The target was a polymerase nucleotidyl transferase domain-containing protein from Actinomycetes.

Target sequence: MERDTRTPSDEMLERVLRAADYRPSLPLADFASQISALAAKRGIERVRVFGSIVRGEDHFDSDIDLLVSPRPHVDLLDLALFAEEVRVMTGFPVDVVADTSDAPRVIDAAREAVGL

Starting nanobody (VHH), numbered sequentially along the chain: QVQLVESGGGLVQAGGSLRLSCAASGFTSSLDFMAWYRQAPGKQRELVAAILYTGFLLYADFVKGRFTISRGNAKNTVYLQMNSLSVEDTAVYYCATRDVDMPADDPPYWGQGTQVTVSS

Predicted complex (target, then binder):
């Protein structure tokens, strides 16, 4: 219900970051090797980026969209742990999609995805 | 010695509630998660709910607000409050955990399971 516990200083920081065009592509680039290491720990063999970041259209309100290649035993819990770790590291919401699905969204993501 | 002890299973009528509990002991490191899985006869084991080390709560889509995972006052204890149960929830429910030092390729520690049976 009350998920927003931000203080006035948090609101000012958000305004500054937005005005400075802080966006997901920046911390993603800064943390690329650490994200790859987190992926390996979670049983993920390959991490690719898709969506607004790949198209150069990301902004402060954008998510990080990741297309991952999990090993066979990796389940939803492992993917959620990975997504949460990337969110904590970068400060942006993370959407993790496994490339093992036939869903149209996965197929479309794979067409534009680029390696981290 | 690492142990996971589940309890709280049983027979309940459709629409009823049960509260499962799991206590983990014997770990020297922080836990990566505490999770509930279930397995019905002839089906694969599936995630039900988890608390991640960050405090993030994860629920399977089929839960749809009917179940709530929470921490207990005792160290490394979690509960699964199961409301609005239906026959499709009949399964053995397992608690699972892993310490932060284990890679994902290693199997987690599993409890022995507790049977939940929902009658119509």
């Amino acid at each position: 219900m009350e998920r927003d516990t931000r203080t006035p200083s948090d609101e000012m920081l958000e305004r500054v970051l937005r005005a400075a065009d802080y966006r997901p592509s920046l911390p993603l680039a800064d943390f690329a090797s650490q994200i790859s290491a987190l992926a390996a720990k979670r049983g993920i063999e390959r991490v690719r980026v898709f969506g607004s970041i790949v198209r150069g259209e990301d902004h402060f309100d954008s998510d990080i969209d990741l297309l991952v290649s999990p090993r066979p035993h990796v389940d939803l819990l492992d993917l959620a742990l990975f997504a949460e770790e990337v969110r904590v590291m970068t400060g942006f919401p993370v959407d993790v999609v496994a490339d093992t699905s036939d869903a149209p969204r996965v197929i479309d993501a794979a067409r534009e995805a680029v390696g981290l | 010695q690492v142990q996971l002890v589940e309890s709280g299973g049983g027979l309940v009528q459709a629409g009823g509630s049960l509260r499962l509990s799991c206590a983990a002991s014997g770990f020297t490191s922080s836990l990566d998660f505490m999770a509930w899985y279930r397995q019905a006869p002839g089906k694969q084991r599936e995630l039900v709910a988890a608390i991640l080390y960050t405090g993030f709560l994860l629920y399977a889509d089929f839960v749809k607000g009917r179940f709530t995972i929470s921490r207990g006052n005792a160290k490394n204890t979690v509960y699964l409050q199961m409301n609005s149960l239906s026959v499709e929830d009949t399964a053995v429910y397992y608690c699972a955990t892993r310490d932060v030092d284990m890679p994902a390729d290693d199997p987690p520690y599993w409890g022995q399971g507790t049977q939940v049976t929902v009658s119509s």

All structures and effects on binding described here were computed, and none was measured.

The first candidate introduced D32W+A104W into the starting nanobody, which served as the template, or best design so far. In the binder, D32 of CDR1 formed a salt bridge with target R42, and A104 of CDR3 rested against the same arginine. The prediction was essentially unchanged, and the template was kept. W104 spread across target K41, R42, G43 and H73, while W32 only grazed the target. The added packing may have offset the lost salt bridge.

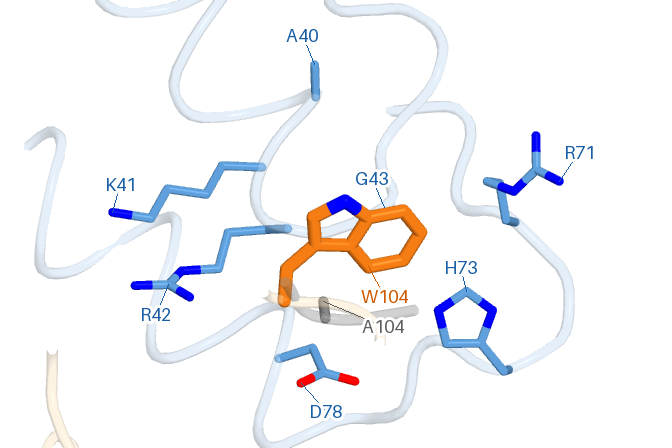
A104W beside target K41, R42, G43 and H73, with the old side chain in gray, the new one in orange and target residues in blue. Throughout, dashed lines are the polar contacts of just the one model drawn; some don't hold up in repeat predictions, and the text doesn't count them.

D99S+V100S altered two CDR3 residues, of which D99 had no lasting contact and V100 only brushed target K41. The calculation rated this candidate level with the template, and it was not carried forward. The serines were just as peripheral as the residues they replaced, suggesting that neither original side chain contributed much.

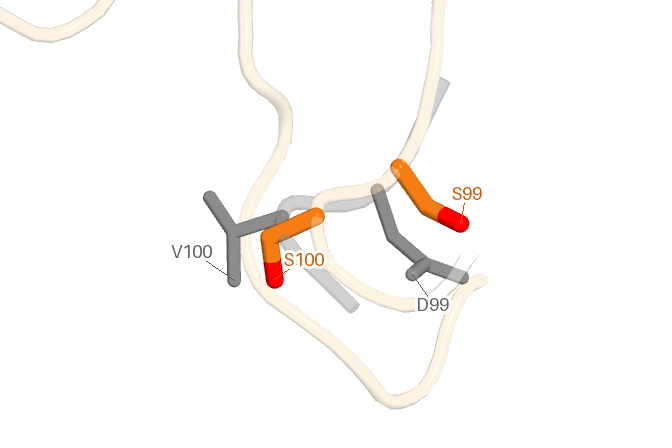
D99S+V100S, with no target residue near enough to be drawn.

L52M replaced a CDR2 leucine that lay against target A80 and L81. The modelled interaction was about as strong as before, so leucine stayed. M52 contacted target L81 and E84, while binder T54 lost its hydrogen bond to E84 and binder Y53 its contact with L81. A flexible hydrophobic side chain of similar size apparently fitted this helical surface, at the price of some rearrangement.

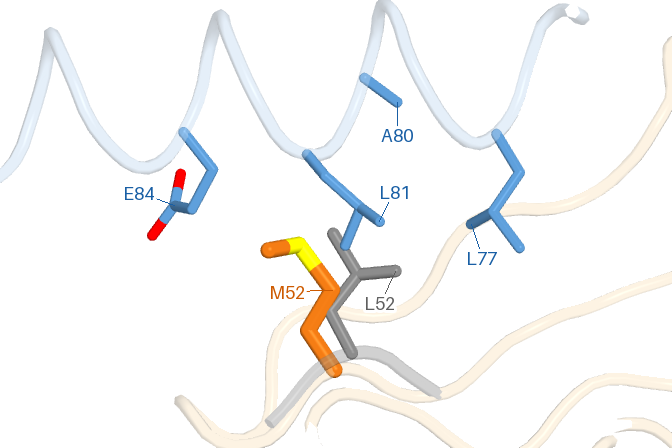
L52M with target L77, A80, L81 and E84.

In F33D+L52V, the same leucine was changed together with F33, a CDR1 residue that packed against target L77. This candidate was strongly disfavored by the calculation and was dropped. No reliable binding pose emerged. Placing a carboxylate against a leucine and shortening a neighboring hydrophobic side chain could each have undermined the nonpolar interface, but their effects were not separated.

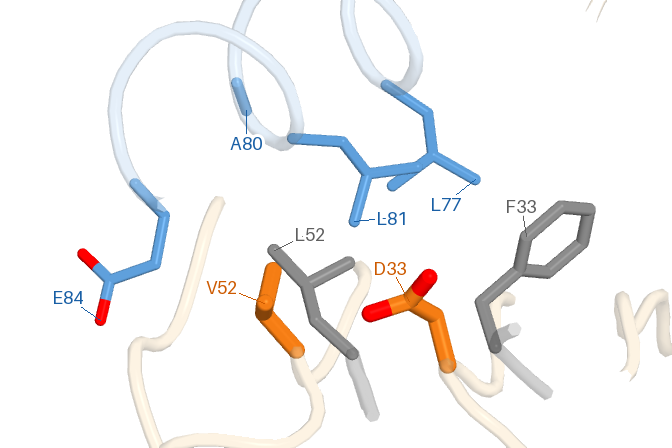
F33D+L52V with target L77, A80, L81 and E84.

D32S+L52Y exchanged the aspartate paired with target R42 and the leucine covering target A80 and L81. It came out far behind in the prediction, leaving the template in place. The nanobody could not be positioned with confidence. Tyrosine may have been too bulky for a site that accepted leucine and methionine, and serine could not have supplied the charge pairing.

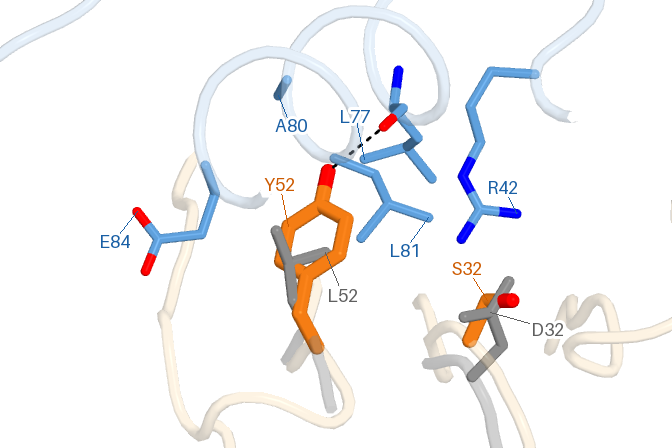
D32S+L52Y near target R42, A80, L81 and E84.

S30N+D105S involved S30 in CDR1, which made no consistent contact, and D105 in CDR3, which touched and hydrogen-bonded to target H73. The candidate was neither superior nor inferior by the score and was set aside. N30 remained unengaged and S105 hardly reached the histidine, so that hydrogen bond appeared dispensable.

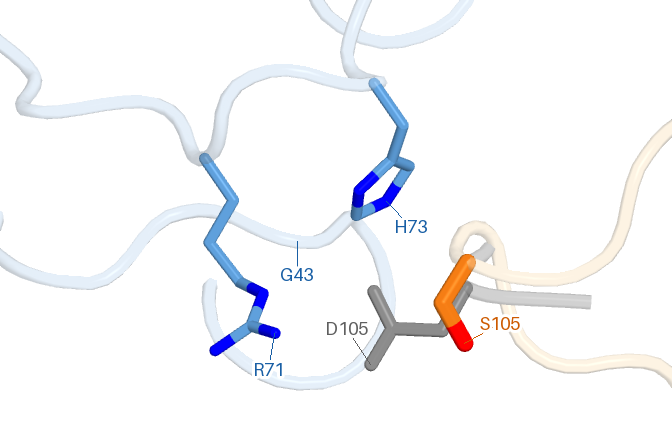
D105S with target G43, R71 and H73.

D32N+A50R neutralized the partner of target R42 and enlarged a CDR2 alanine that lightly touched target L77. The modelled interaction became much weaker, and neither substitution was kept. The pose was too uncertain for contacts to be assigned. A long, charged arginine would plausibly fit poorly beside L77, although the loss of charge at binder position 32 may also have mattered.

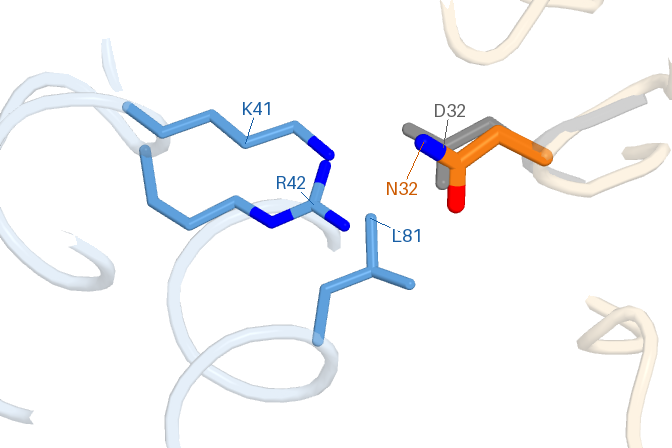
D32N near target K41, R42 and L81, with the variant superimposed on the template's pose.

Y53M+F56V replaced two aromatic residues in CDR2: Y53, which lay on target L81 and E85, and F56, which lay on target E84. The calculation favored this candidate, and it became the template. M53 made no steady contact, V56 only skimmed E84, and binder R98 lost its salt bridge to target D78. These losses did not explain the gain, which could not be assigned to either substitution alone.

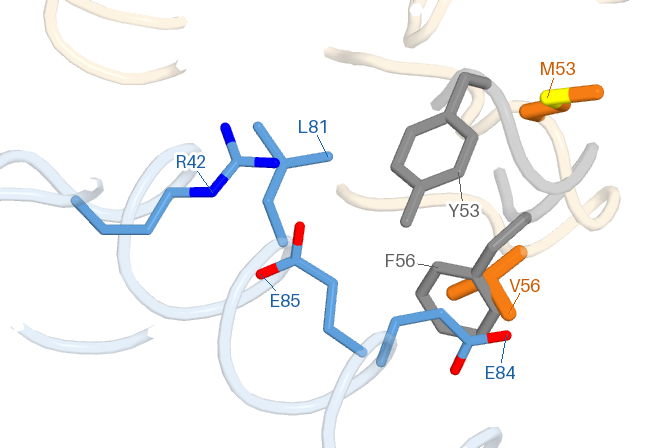
Y53M+F56V with target R42, L81, E84 and E85.

On the new template, F33L+R98Y changed a phenylalanine now touching target L77 and L81 and a CDR3 arginine close to the similarly charged target R42. The result was markedly inferior by the score and was discarded. With no dependable pose, the cause remained uncertain. Leucine may have matched the target's helix poorly, or the tyrosine ring may have been hard to accommodate at binder position 98.

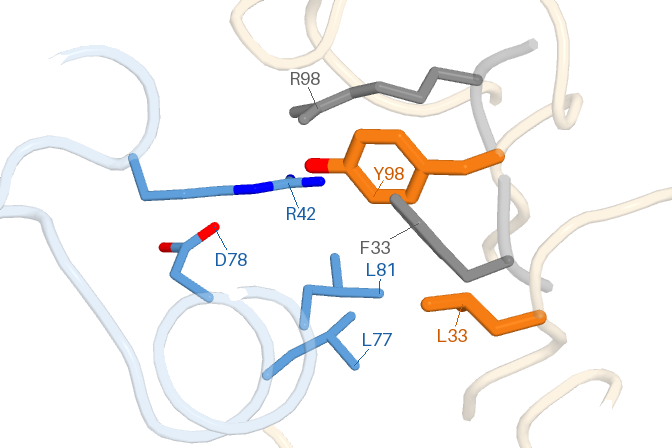
F33L+R98Y with target R42, L77, D78 and L81.

M53Y+P103T returned tyrosine to CDR2 and replaced a CDR3 proline; neither outgoing residue had a stable target contact. The pair came out ahead in the prediction and was carried forward. Y53 again covered target L81 and E85, T103 packed against target K41, and binder R98 regained its salt bridge to target D78. Binder V100 and A104 also gained backbone hydrogen bonds to K41, the latter joining the two main chains. Removing proline may have freed CDR3 to settle against the target, though the restored tyrosine could share the credit.

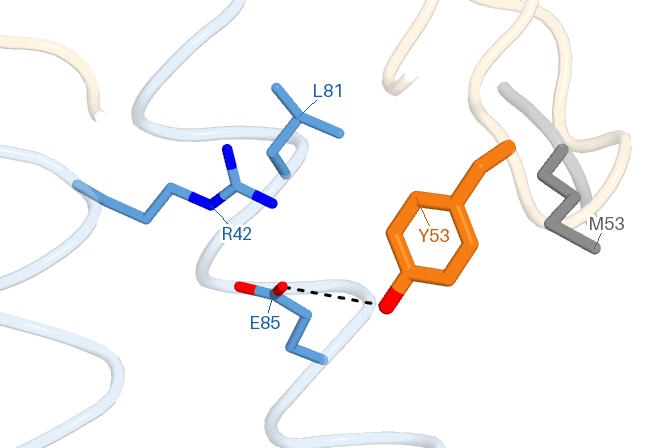
M53Y with target R42, L81 and E85.

V100D+A104E placed acids at the two positions whose backbones now bonded to target K41. A104 also leaned on target R42 and made a backbone hydrogen bond to target H73. Predicted binding hardly moved, and the template stood. Both bonds to K41 persisted, while E104 lost the bond to H73 and formed a salt bridge with target R71. Attachment through the main chain probably made these positions tolerant of different side chains.

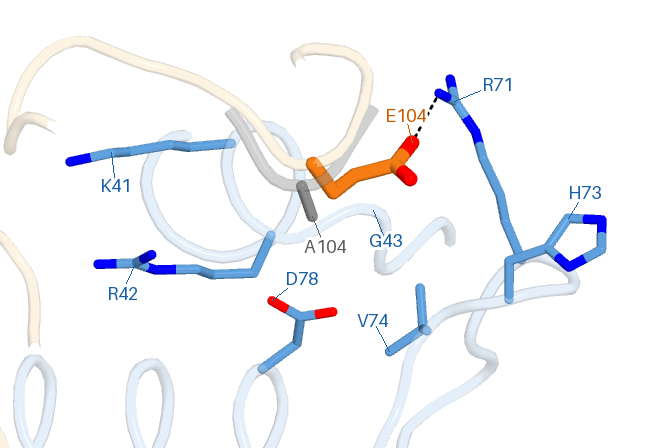
A104E among target K41, R42, G43, R71 and H73.

D32Y+Y53K substituted the aspartate bridging to target R42 and the tyrosine resting on target L81 and E85. The calculation heavily disfavored the combination, which was not retained. Y32 packed against and hydrogen-bonded to target K41 and R42, but K53 found no steady partner despite the nearby glutamates. Losing the salt bridge and the ring's packing together may have been costly, although each had been lost in an earlier candidate without a net penalty.

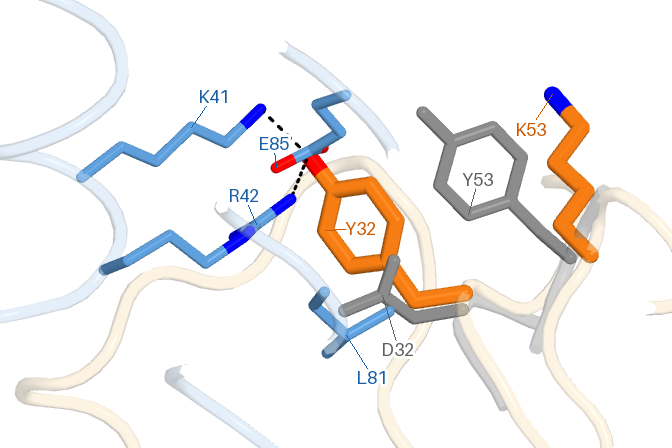
D32Y+Y53K with target K41, R42, L81 and E85.

F33V+Y53F shrank the residue on target L77 and L81 and removed the hydroxyl from the ring on target L81 and E85. The candidate roughly tied with the template and did not replace it. V33 still reached both leucines, and F53 kept the tyrosine's contacts while adding target E84. In this pairing, a smaller hydrophobic residue seemed sufficient at binder position 33, so loss of the ring alone was unlikely to explain the result for F33L+R98Y.

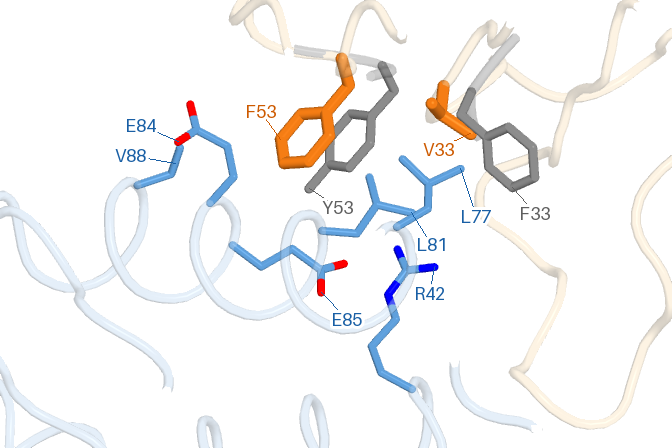
F33V+Y53F with target L77, L81, E84 and E85.

A104D changed only the alanine that touched target R42 and bonded through its backbone to target K41 and H73. The calculation showed no real preference, and alanine was retained. D104 preserved the bond to K41, hydrogen-bonded to H73 and added a salt bridge with target R71. As with glutamate, the new charge pair may only have repaid the cost of drawing an acid partly out of water.

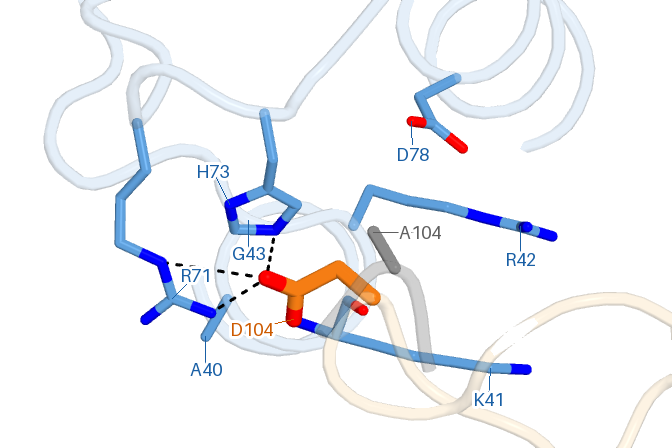
A104D among target K41, R42, G43, R71 and H73.

T103Y put an aromatic ring in place of the threonine lying against target K41. The modelled interaction held steady, and the template was unchanged. Y103 packed against the same lysine and gained no other partner, suggesting that the extra bulk had little surface to cover.

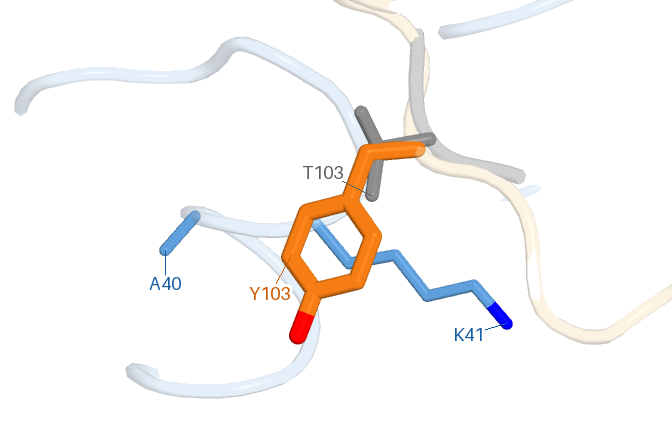
T103Y beside target A40 and K41.

R98E reversed the charge of the arginine that paired with target D78 while sitting near target R42. It came out about even in the prediction and was not adopted. E98 formed a salt bridge with R42 instead. Because the target presented both charges here, either sign could find a partner, and one attraction was probably traded for another.

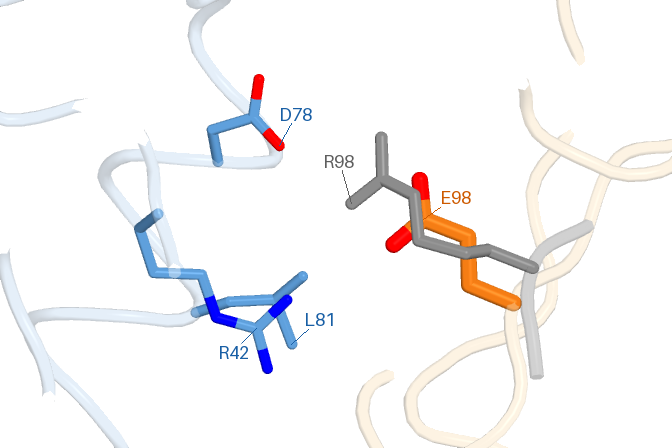
R98E with target R42, D78 and L81.

V56L+V100D replaced one valine in marginal contact with target E84 and another whose backbone bonded to target K41. By the score, the candidate was comparable to the template, and both valines stayed. L56 packed more fully against E84 and D100 kept the backbone bond, while binder L58 lost contact with target L77. The closer packing at E84 appeared to offer little net benefit.

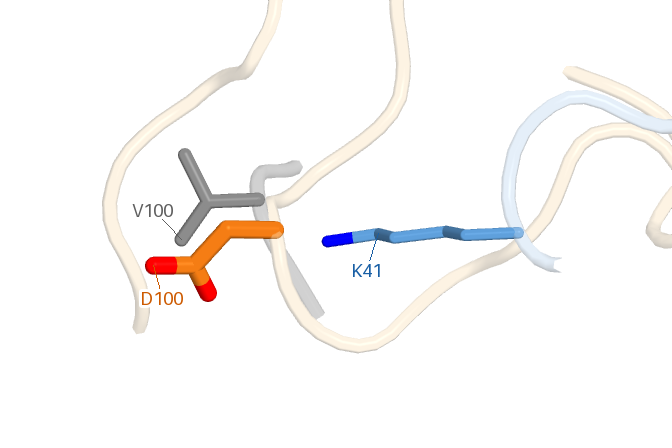
V100D beside target K41.

L58V shortened a CDR2 leucine that sat against target L77 and A80. The modelled interaction got stronger, and this candidate became the template. V58 kept the contact with A80 and touched target L76 in place of L77. As the only substitution, it accounted for the gain, possibly because a compact, branched side chain nested more easily against this part of the helix.

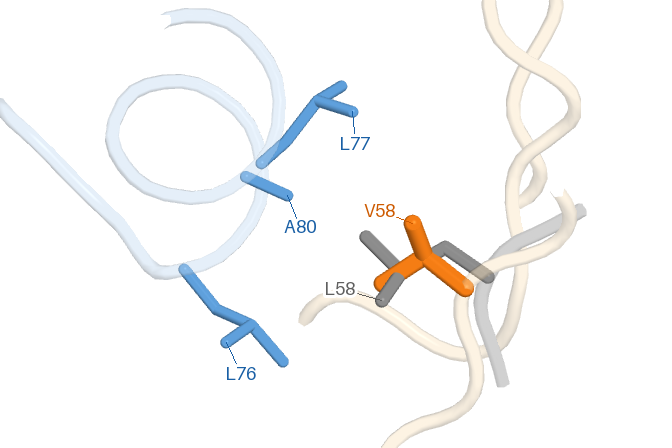
L58V with target L76, L77 and A80.

The best design overall carried F56V+L58V+P103T relative to the starting nanobody. It came out far ahead of the start in the prediction, and its interface was modelled with confidence.

Final sequence: QVQLVESGGGLVQAGGSLRLSCAASGFTSSLDFMAWYRQAPGKQRELVAAILYTGVLVYADFVKGRFTISRGNAKNTVYLQMNSLSVEDTAVYYCATRDVDMTADDPPYWGQGTQVTVSS

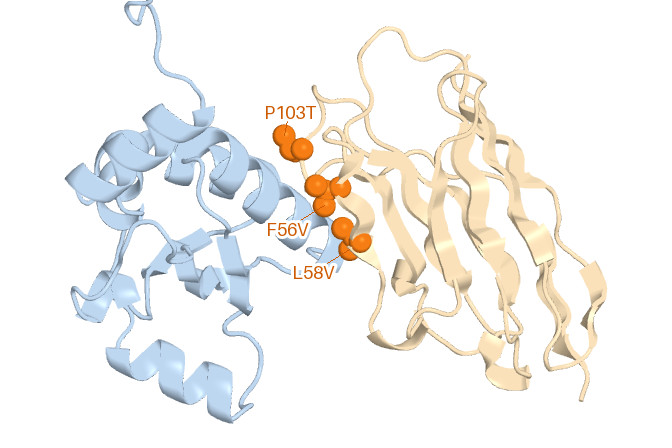
The whole final complex, with the target in pale blue, the binder in pale orange and side chains that differ from the start as orange spheres.

Overall, the predictions favored a hydrophobic binder face fitted to target L76, L77, A80 and L81. Binder F33, A50, L52 and V58 supplied it together with framework L47 and Y37, the latter also hydrogen-bonding to target D75. Valine was preferred to leucine at binder position 58, and leucine or methionine suited position 52. Toward target E84 and E85, the favored binder had an aromatic ring at 53, a hydrogen-bonding threonine at 54 and an aliphatic residue at 56, although these were never varied singly.

At target K41 and R42, the predictions favored a binder with aspartate at 32 and a CDR3 held by backbone hydrogen bonds, with threonine or tyrosine at 103. Binder position 98 accepted either charge, and acids at 100 or 104 brought no clear gain. The changes to avoid were those in the strongly disfavored pairs, notably charge at binder position 33 or 50, valine or tyrosine at 52, F33L+R98Y and D32Y+Y53K. Every large predicted loss involved two substitutions, so these cautions applied most firmly to the combinations tested.